# Fitting a helical minibinder to a DUF306 domain

An arginine projects from a strand of the target, a DUF306 domain-containing protein from Marinobacter, and meets both acidic and greasy side chains of a 79-residue minibinder. The binder presents its second and third helices to this strand and the surrounding surface.

Target: MDKSWMTWRLTVVVSCLLGLAGCMSQPLMGSGNVPLTNTYWKLQEVAGAPMPDAGAASEAHLILRDDGVVNGFSGCNAFRGEYEVINNRNLVFSRMASTRRACHNIDIPEPAFFRALENTAGVQMEDRHLRLLDTDGQELAEFEAITQP

Starting binder: DFFIRLIMRLLRNRSFREYILYFLLRLRDDVYRFREENENSGFSREIREAIEEILDIINSMLFIVIMVDEELYRRRAQQ

Backbone model:
């Protein structure tokens, strides 16, 4: 009698643990996720509008370095600053500096891109996509991970 | 040619790149402030054009330093 009571309890506990392990495995089933850091993030959308196809030479992008630095290119101007990520949810850019060059014949929404960086409060990553979010959780910009051009 | 090669070699050193970056940013801010503080003092056309040329040079130098910094970091991260 004591054996069947103990075996029943162990069976229930083991079954619950296996169930929990199965549910917890779902994030690991997202194979092919790119790391947030040291990834070349190509700008795909900003301020709700897709980026024009500007070709590789004018490709707007950023890189979140694992030393806390952000590097990037707006399509015209280079920029560098610092960033901090908290709980894989909050993102703040700080000490942002950019060049202020004039670029002719470029249809790039550079002011919108820099405003998106300025207003960033959150980050969301899914597969090969990175979204910058404002304080209300609305998308400011979307990037795609690519192999550097 | 010698000085260009020396400068590019020095840019491989991260501490030097960061020093030059912040020096150029401060220099640019000082030039902007000078231009704005004296906007109504009647600078000649030649002086205004010289100020704009100086700013263009500083921004070109900043562009090189920032892009070299990105490239050198990326190569190191791939090792």
């Amino acid at each position: 009698m004591d054996k069947s009571w103990m075996t029943w309890r162990l069976t229930v506990v083991v079954s619950c643990l296996l169930g929990l392990a199965g549910c917890m495995s779902q994030p690991l089933m997202g194979s092919g996720n790119v790391p947030l850091t040291n990834t070349y993030w190509k700008l795909q959308e900003v301020a709700g509008a897709p980026m024009p196809d500007a070709g590789a030479a004018s490709e707007a992008h950023l890189i979140l370095r694992d030393d806390g630095v952000v590097n990037g290119f707006s399509g015209c101007n280079a920029f560098r600053g610092e960033y901090e990520v908290i709980n894989n949810r909050n993102l703040v850019f700080s000490r942002m500096a950019s060049t202020r060059r004039a670029c002719h014949n470029i249809d790039i929404p550079e002011p919108a891109f820099f405003r998106a960086l300025e207003n960033t409060a959150g980050v969301q990553m899914e597969d090969r996509h990175l979204r910058l979010l404002d304080t209300d959780g609305q998308e400011l910009a979307e990037f795609e991970a690519i192999t550097q051009p | 040619d010698f000085f260009i090669r020396l400068i590019m070699r020095l840019l491989r050193n991260r501490s030097f790149r960061e020093y030059i970056l912040y020096f150029l940013l401060r220099l640019r801010d000082d030039v902007y402030r000078f231009r704005e503080e004296n906007e109504n003092s009647g600078f000649s056309r030649e002086i205004r054009e010289a100020i704009e040329e100086i700013l263009d040079i500083i921004n070109s130098m900043l562009f090189i330093v920032i892009m070299v910094d990105e490239e050198l970091y990326r190569r190191r991260a791939q090792q």

All structures and outcomes here are predictions, with no affinity measurements behind them. Each candidate modifies the running best and is compared with it. Replaced residues belong to the binder, and their contact partners to the target.

## The second helix and the rim

Are phenylalanine in place of Glu18, methionine in place of Leu25 and glutamate in place of Arg28 expected to increase affinity? Glu18 forms a salt bridge with Arg80, and Leu25 rests on Ala97. Arg28 lies along Arg100 and hydrogen-bonds to the Ser98 backbone.

Result: No, a large decrease is expected, and no reliable pose emerges. Losing both the salt bridge and the backbone bond may be responsible, though the replacements cannot be judged separately.

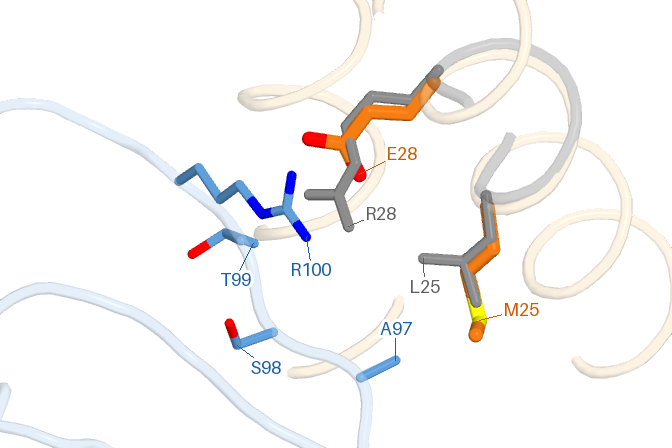
Glu28 and Met25 overlaid on the earlier pose near target Ala97, Ser98 and Arg100, with old side chains gray, new ones orange and target residues blue. Throughout, dashed lines are the polar contacts of just the one model drawn; the text goes by what most predictions agree on, which may be fewer bonds.

Can arginine in place of Gln78, which has no stable contact at the third helix's end, be regarded as beneficial in the model?

Result: No, it is predicted to be inconsequential. The arginine only grazes Gln148.

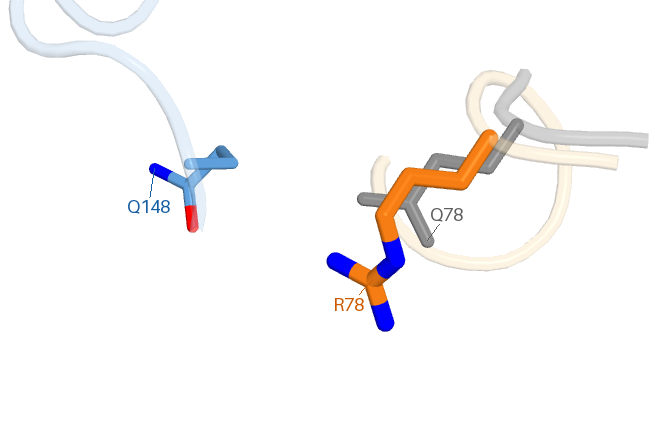
Arginine in place of Gln78, with target Gln148.

True or false: leucine in place of Phe23, a second-helix residue without a lasting contact, weakens predicted binding.

Result: False; computed binding barely shifts. Leucine also stays clear of the target.

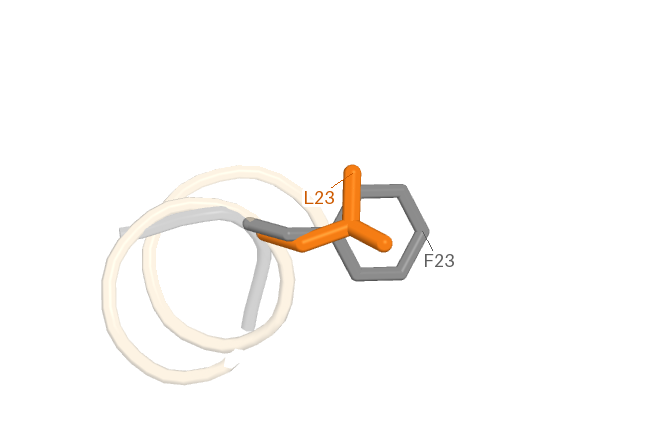
Leucine in place of Phe23, with no target residue close enough to draw.

## Around the target's Arg65 and Arg80

Is predicted binding enhanced by histidine in place of Arg14, phenylalanine in place of Ile66 and isoleucine in place of Tyr73? Arg14 pairs with Asp67, close to the like charges of Arg65 and Arg80. Ile66 sits against Ala78, Phe79 and Arg80. Tyr73 leans on Asn38 and Arg65 and hydrogen-bonds to Asn38 and Asp66.

Result: No, predicted binding is diminished. His14 makes no stable contact, and Ile73 retains only Arg65. Phe66 reaches further, to Ala97, Ser98 and Thr99, while the binder's Met67 leaves Ala78. The extra packing may not repay the lost hydrogen bonds.

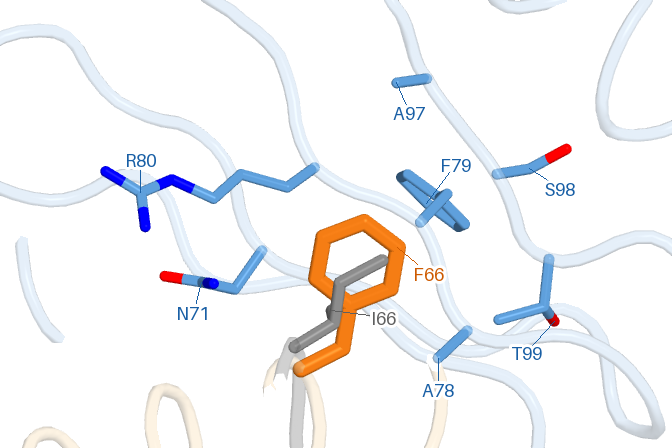
Phenylalanine in place of Ile66, with target Ala78 to Arg80 and Ala97 to Thr99.

Would lysine in place of Arg14, the partner of Asp67, hurt the binder's modelled grip?

Result: No, binding is expected to hold steady. Lysine loses the salt bridge and remains near Arg65 but not Arg80, so reduced repulsion may offset the loss.

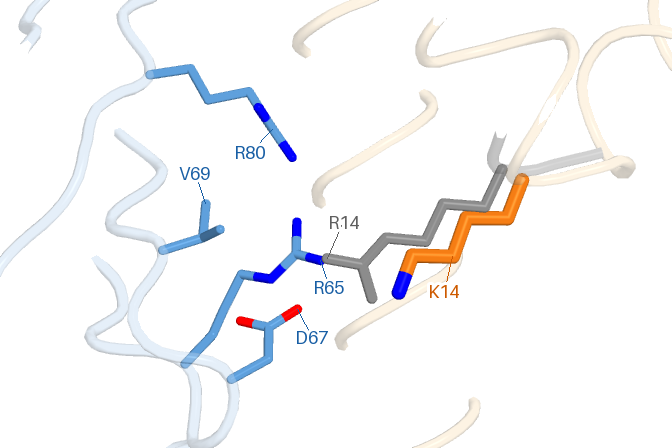
Lysine in place of Arg14, with target Arg65, Asp67 and Arg80.

Is lysine in place of Tyr73, which bonds to Asn38 and Asp66, expected to increase affinity?

Result: No, a large decrease is expected, with no dependable pose. Removing the ring and hydroxyl probably costs both packing and hydrogen bonds, and a positive charge beside Arg65 may add repulsion.

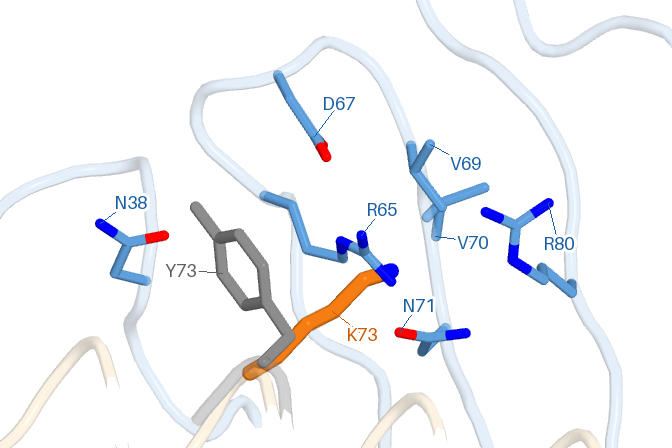
Lysine in place of Tyr73, overlaid on the earlier pose near target Asn38 and Arg65.

## Along the two helices

Can tryptophan in place of Phe63, serine in place of Asp69 and glutamate in place of Ala77 be regarded as beneficial in the model? Phe63 nestles among Phe73, Ala78, Thr99 and Arg101. Asp69 bridges Arg65 and Arg80, and Ala77 just brushes Asn38.

Result: No, they are predicted to be highly detrimental, leaving the pose uncertain. Crowding by tryptophan and loss of the aspartate's charge are both plausible causes.

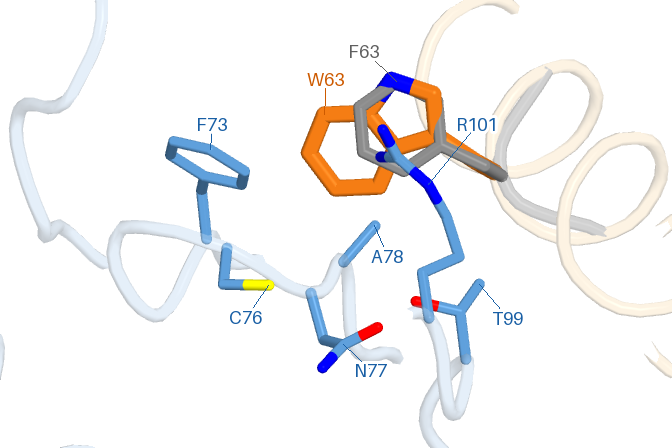
Tryptophan in place of Phe63, overlaid on the earlier pose near target Phe73, Ala78, Thr99 and Arg101.

True or false: methionines in place of Leu25 and Glu71, with asparagine in place of Arg74, weaken predicted binding. Leu25 touches Ala97, Arg74 touches Gln148, and Glu71 has no regular partner.

Result: True, computed binding is much weaker, and no convincing pose is found. Met25 also appears in the first candidate, which makes it a suspect, but neither tests it alone.

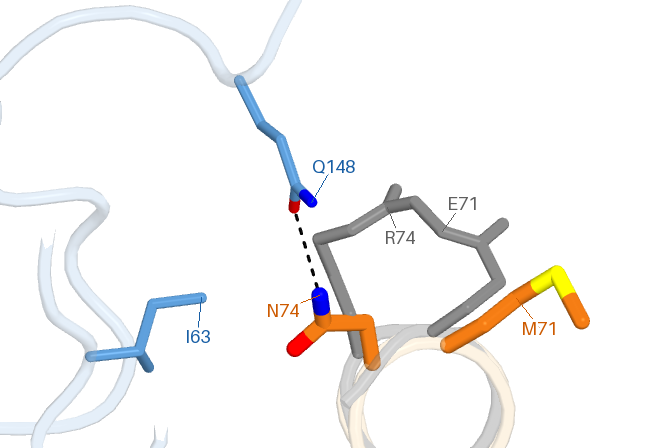
Asparagine in place of Arg74 and methionine in place of Glu71, with target Ile63 and Gln148.

Is predicted binding enhanced by tryptophan in place of Tyr22, a second-helix residue with no persistent contact?

Result: No, the prediction is essentially unaltered. The larger ring finds no steady partner either.

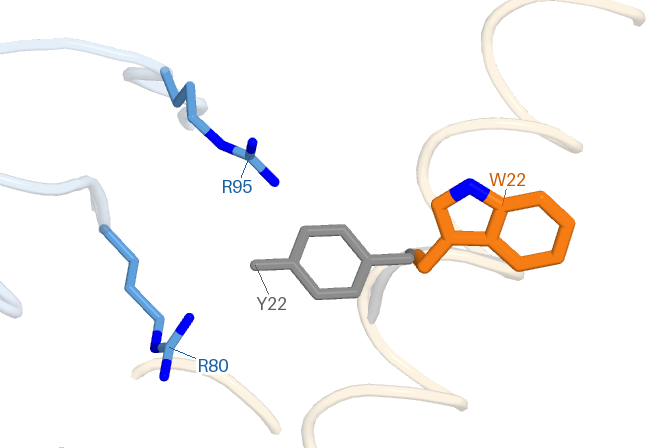
Tryptophan in place of Tyr22, with target Arg80 and Arg95.

## The target's Arg100 loop

Would tryptophan in place of Asn59 hurt the modelled grip? This third-helix asparagine lies against Arg100 and hydrogen-bonds to its backbone.

Result: Yes, binding is expected to weaken greatly, and the pose becomes unreliable. A bulky ring probably cannot reproduce the amide's bond so close to the loop.

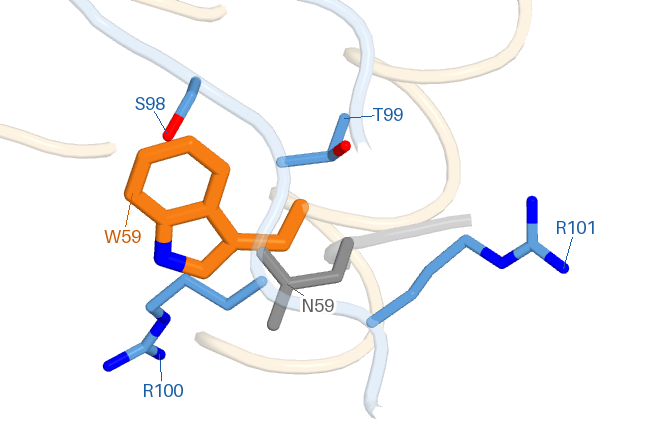
Tryptophan in place of Asn59, with target Ser98 to Arg101.

Is histidine in place of Arg28, which touches Arg100 and bonds to the Ser98 backbone, expected to increase affinity?

Result: No, a decrease is expected. Histidine still meets Arg100 but loses the bond, probably because it is too short. The binder's Phe63 also loses Thr99 and Arg101, although its Asn59 gains Arg101. Arginine's reach seems worth the nearby like charge.

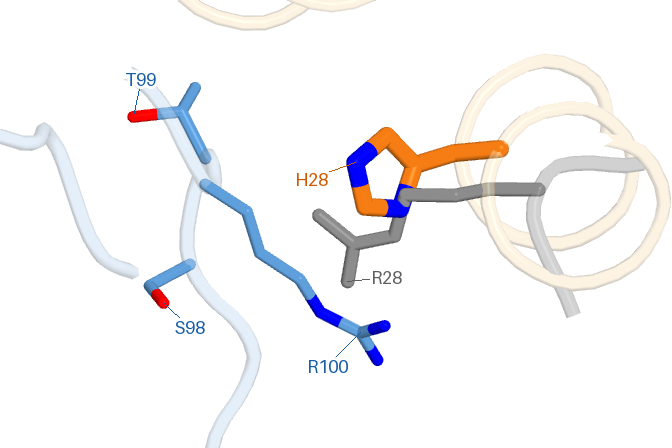
Histidine in place of Arg28, with target Ser98, Thr99 and Arg100.

## The flanks of the site

Can histidine alone in place of Arg14, the residue paired with Asp67, be regarded as beneficial in the model?

Result: No, it is predicted to be inconsequential. Attraction and repulsion disappear together and may cancel. This points to Phe66, Ile73 or both as the cause of the earlier decline involving His14.

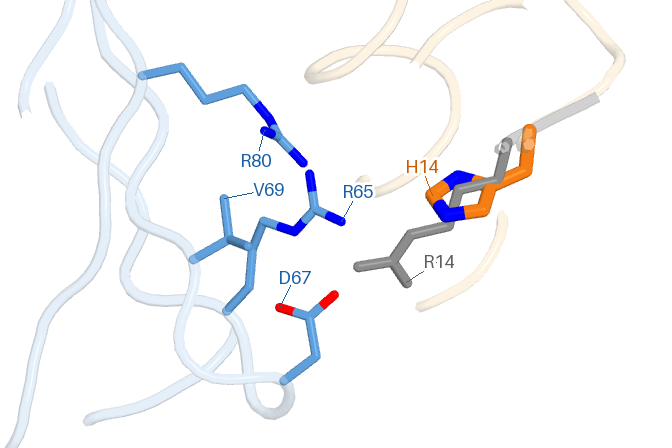
Histidine in place of Arg14, with target Arg65, Asp67 and Arg80.

True or false: leucine in place of Ala77, which scarcely reaches Asn38, weakens predicted binding.

Result: False, computed binding is stronger, and this candidate becomes the running best. Leucine settles against Asn38, apparently filling space that alanine leaves open.

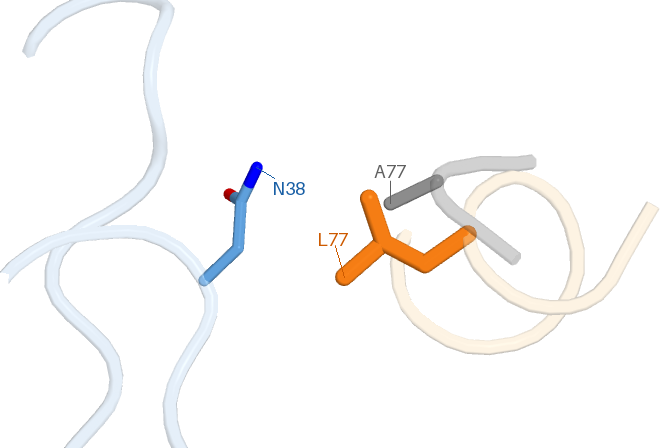
Leucine in place of Ala77, with target Asn38.

Is predicted binding enhanced by proline in place of Asn59 and leucines in place of Tyr73 and Arg74? Asn59 bonds to the Arg100 backbone, Tyr73 bonds to Asn38 and Asp66, and Arg74 now rests on Ile63.

Result: No, predicted binding is greatly diminished. Pro59 only skims Thr99 and Arg100, and the binder's Arg28 stops packing against Arg100. Leu73 meets Ile63, Arg65 and Asn71 without tyrosine's hydrogen bonds. Leu74 keeps Ile63 and gains Gln148, including a bond through its own backbone. The lost polar anchors probably outweigh these gains, and proline may distort the helix.

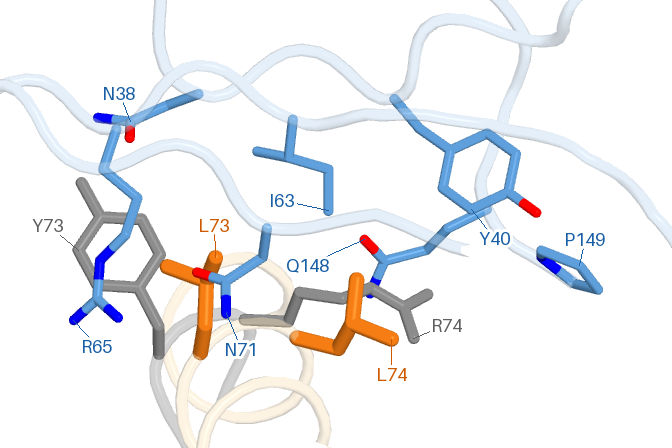
Leucines in place of Tyr73 and Arg74, with target Asn38, Ile63, Arg65, Asn71 and Gln148.

Would phenylalanine in place of Leu21, which lies against Arg80, hurt the modelled grip?

Result: No, binding is expected to hold steady. The ring takes over the same contact, and neighbouring side chains rearrange around Arg80 with no apparent net gain.

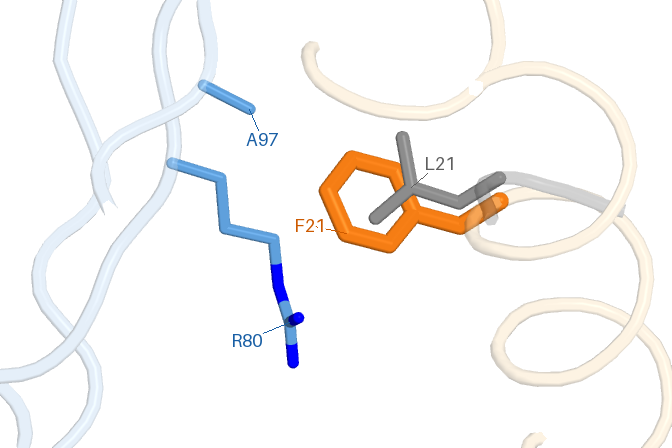
Phenylalanine in place of Leu21, with target Arg80 and Ala97.

Are glutamine in place of Asn59, lysine in place of Met67 and arginine in place of Gln78 expected to increase affinity? Asn59 bonds to the Arg100 backbone, Met67 touches Ala78, and Gln78 brushes Pro149.

Result: Yes, an increase is expected, and all three are kept. Gln59 preserves the backbone bond, Lys67 still touches Ala78, and Arg78 grazes Gln148 and Pro149. The binder's Arg74 gains packing on Tyr40 and a backbone bond to Gln148, which may help. No single replacement can take the credit, and Arg78 alone made little difference earlier.

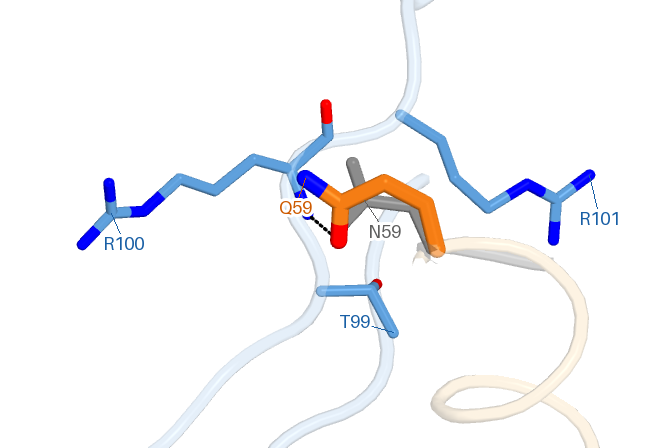
Glutamine in place of Asn59, with target Thr99, Arg100 and Arg101.

## What this target wants

The best design overall carries Gln59, Lys67, Leu77 and Arg78. It is predicted to bind better than the start, through a confidently modelled interface.

Final binder: DFFIRLIMRLLRNRSFREYILYFLLRLRDDVYRFREENENSGFSREIREAIEEILDIIQSMLFIVIKVDEELYRRRLRQ

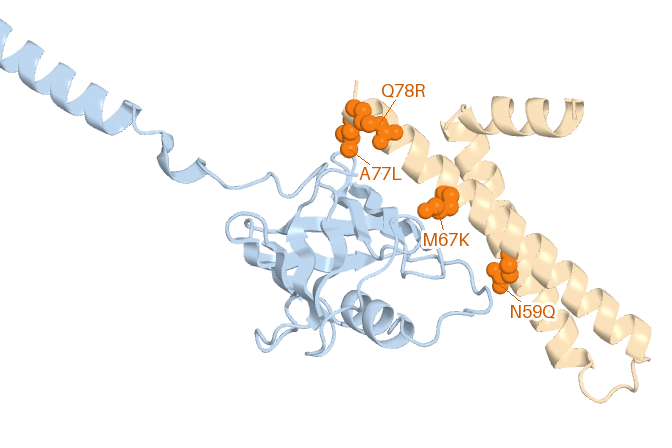
The final complex, with the target pale blue, the binder pale orange and side chains that differ from the start as orange spheres.

The predictions favor holding the target's Arg100 loop by its backbone, using arginine at binder position 28 and an amide side chain at 59. At the other end, they favor tyrosine at 73 for packing and hydrogen bonding, and leucine at 77 against the target's Asn38.

In between, the best model sets the binder's Glu18 against the target's Arg80, Asp69 against Arg65 and Arg80, and Glu70 against His61. The binder's Leu25, Phe63 and Ile66 supply hydrophobic packing, and its Arg74 reaches the target's tail. None of these is varied alone, so their individual importance is less certain.

Binder positions 14, 21, 22, 23 and 78 tolerate the replacements tried, without predicted gain. The predictions argue against histidine at 28, tryptophan at 59 and lysine at 73, and more tentatively against trading polar anchors for greasy contact.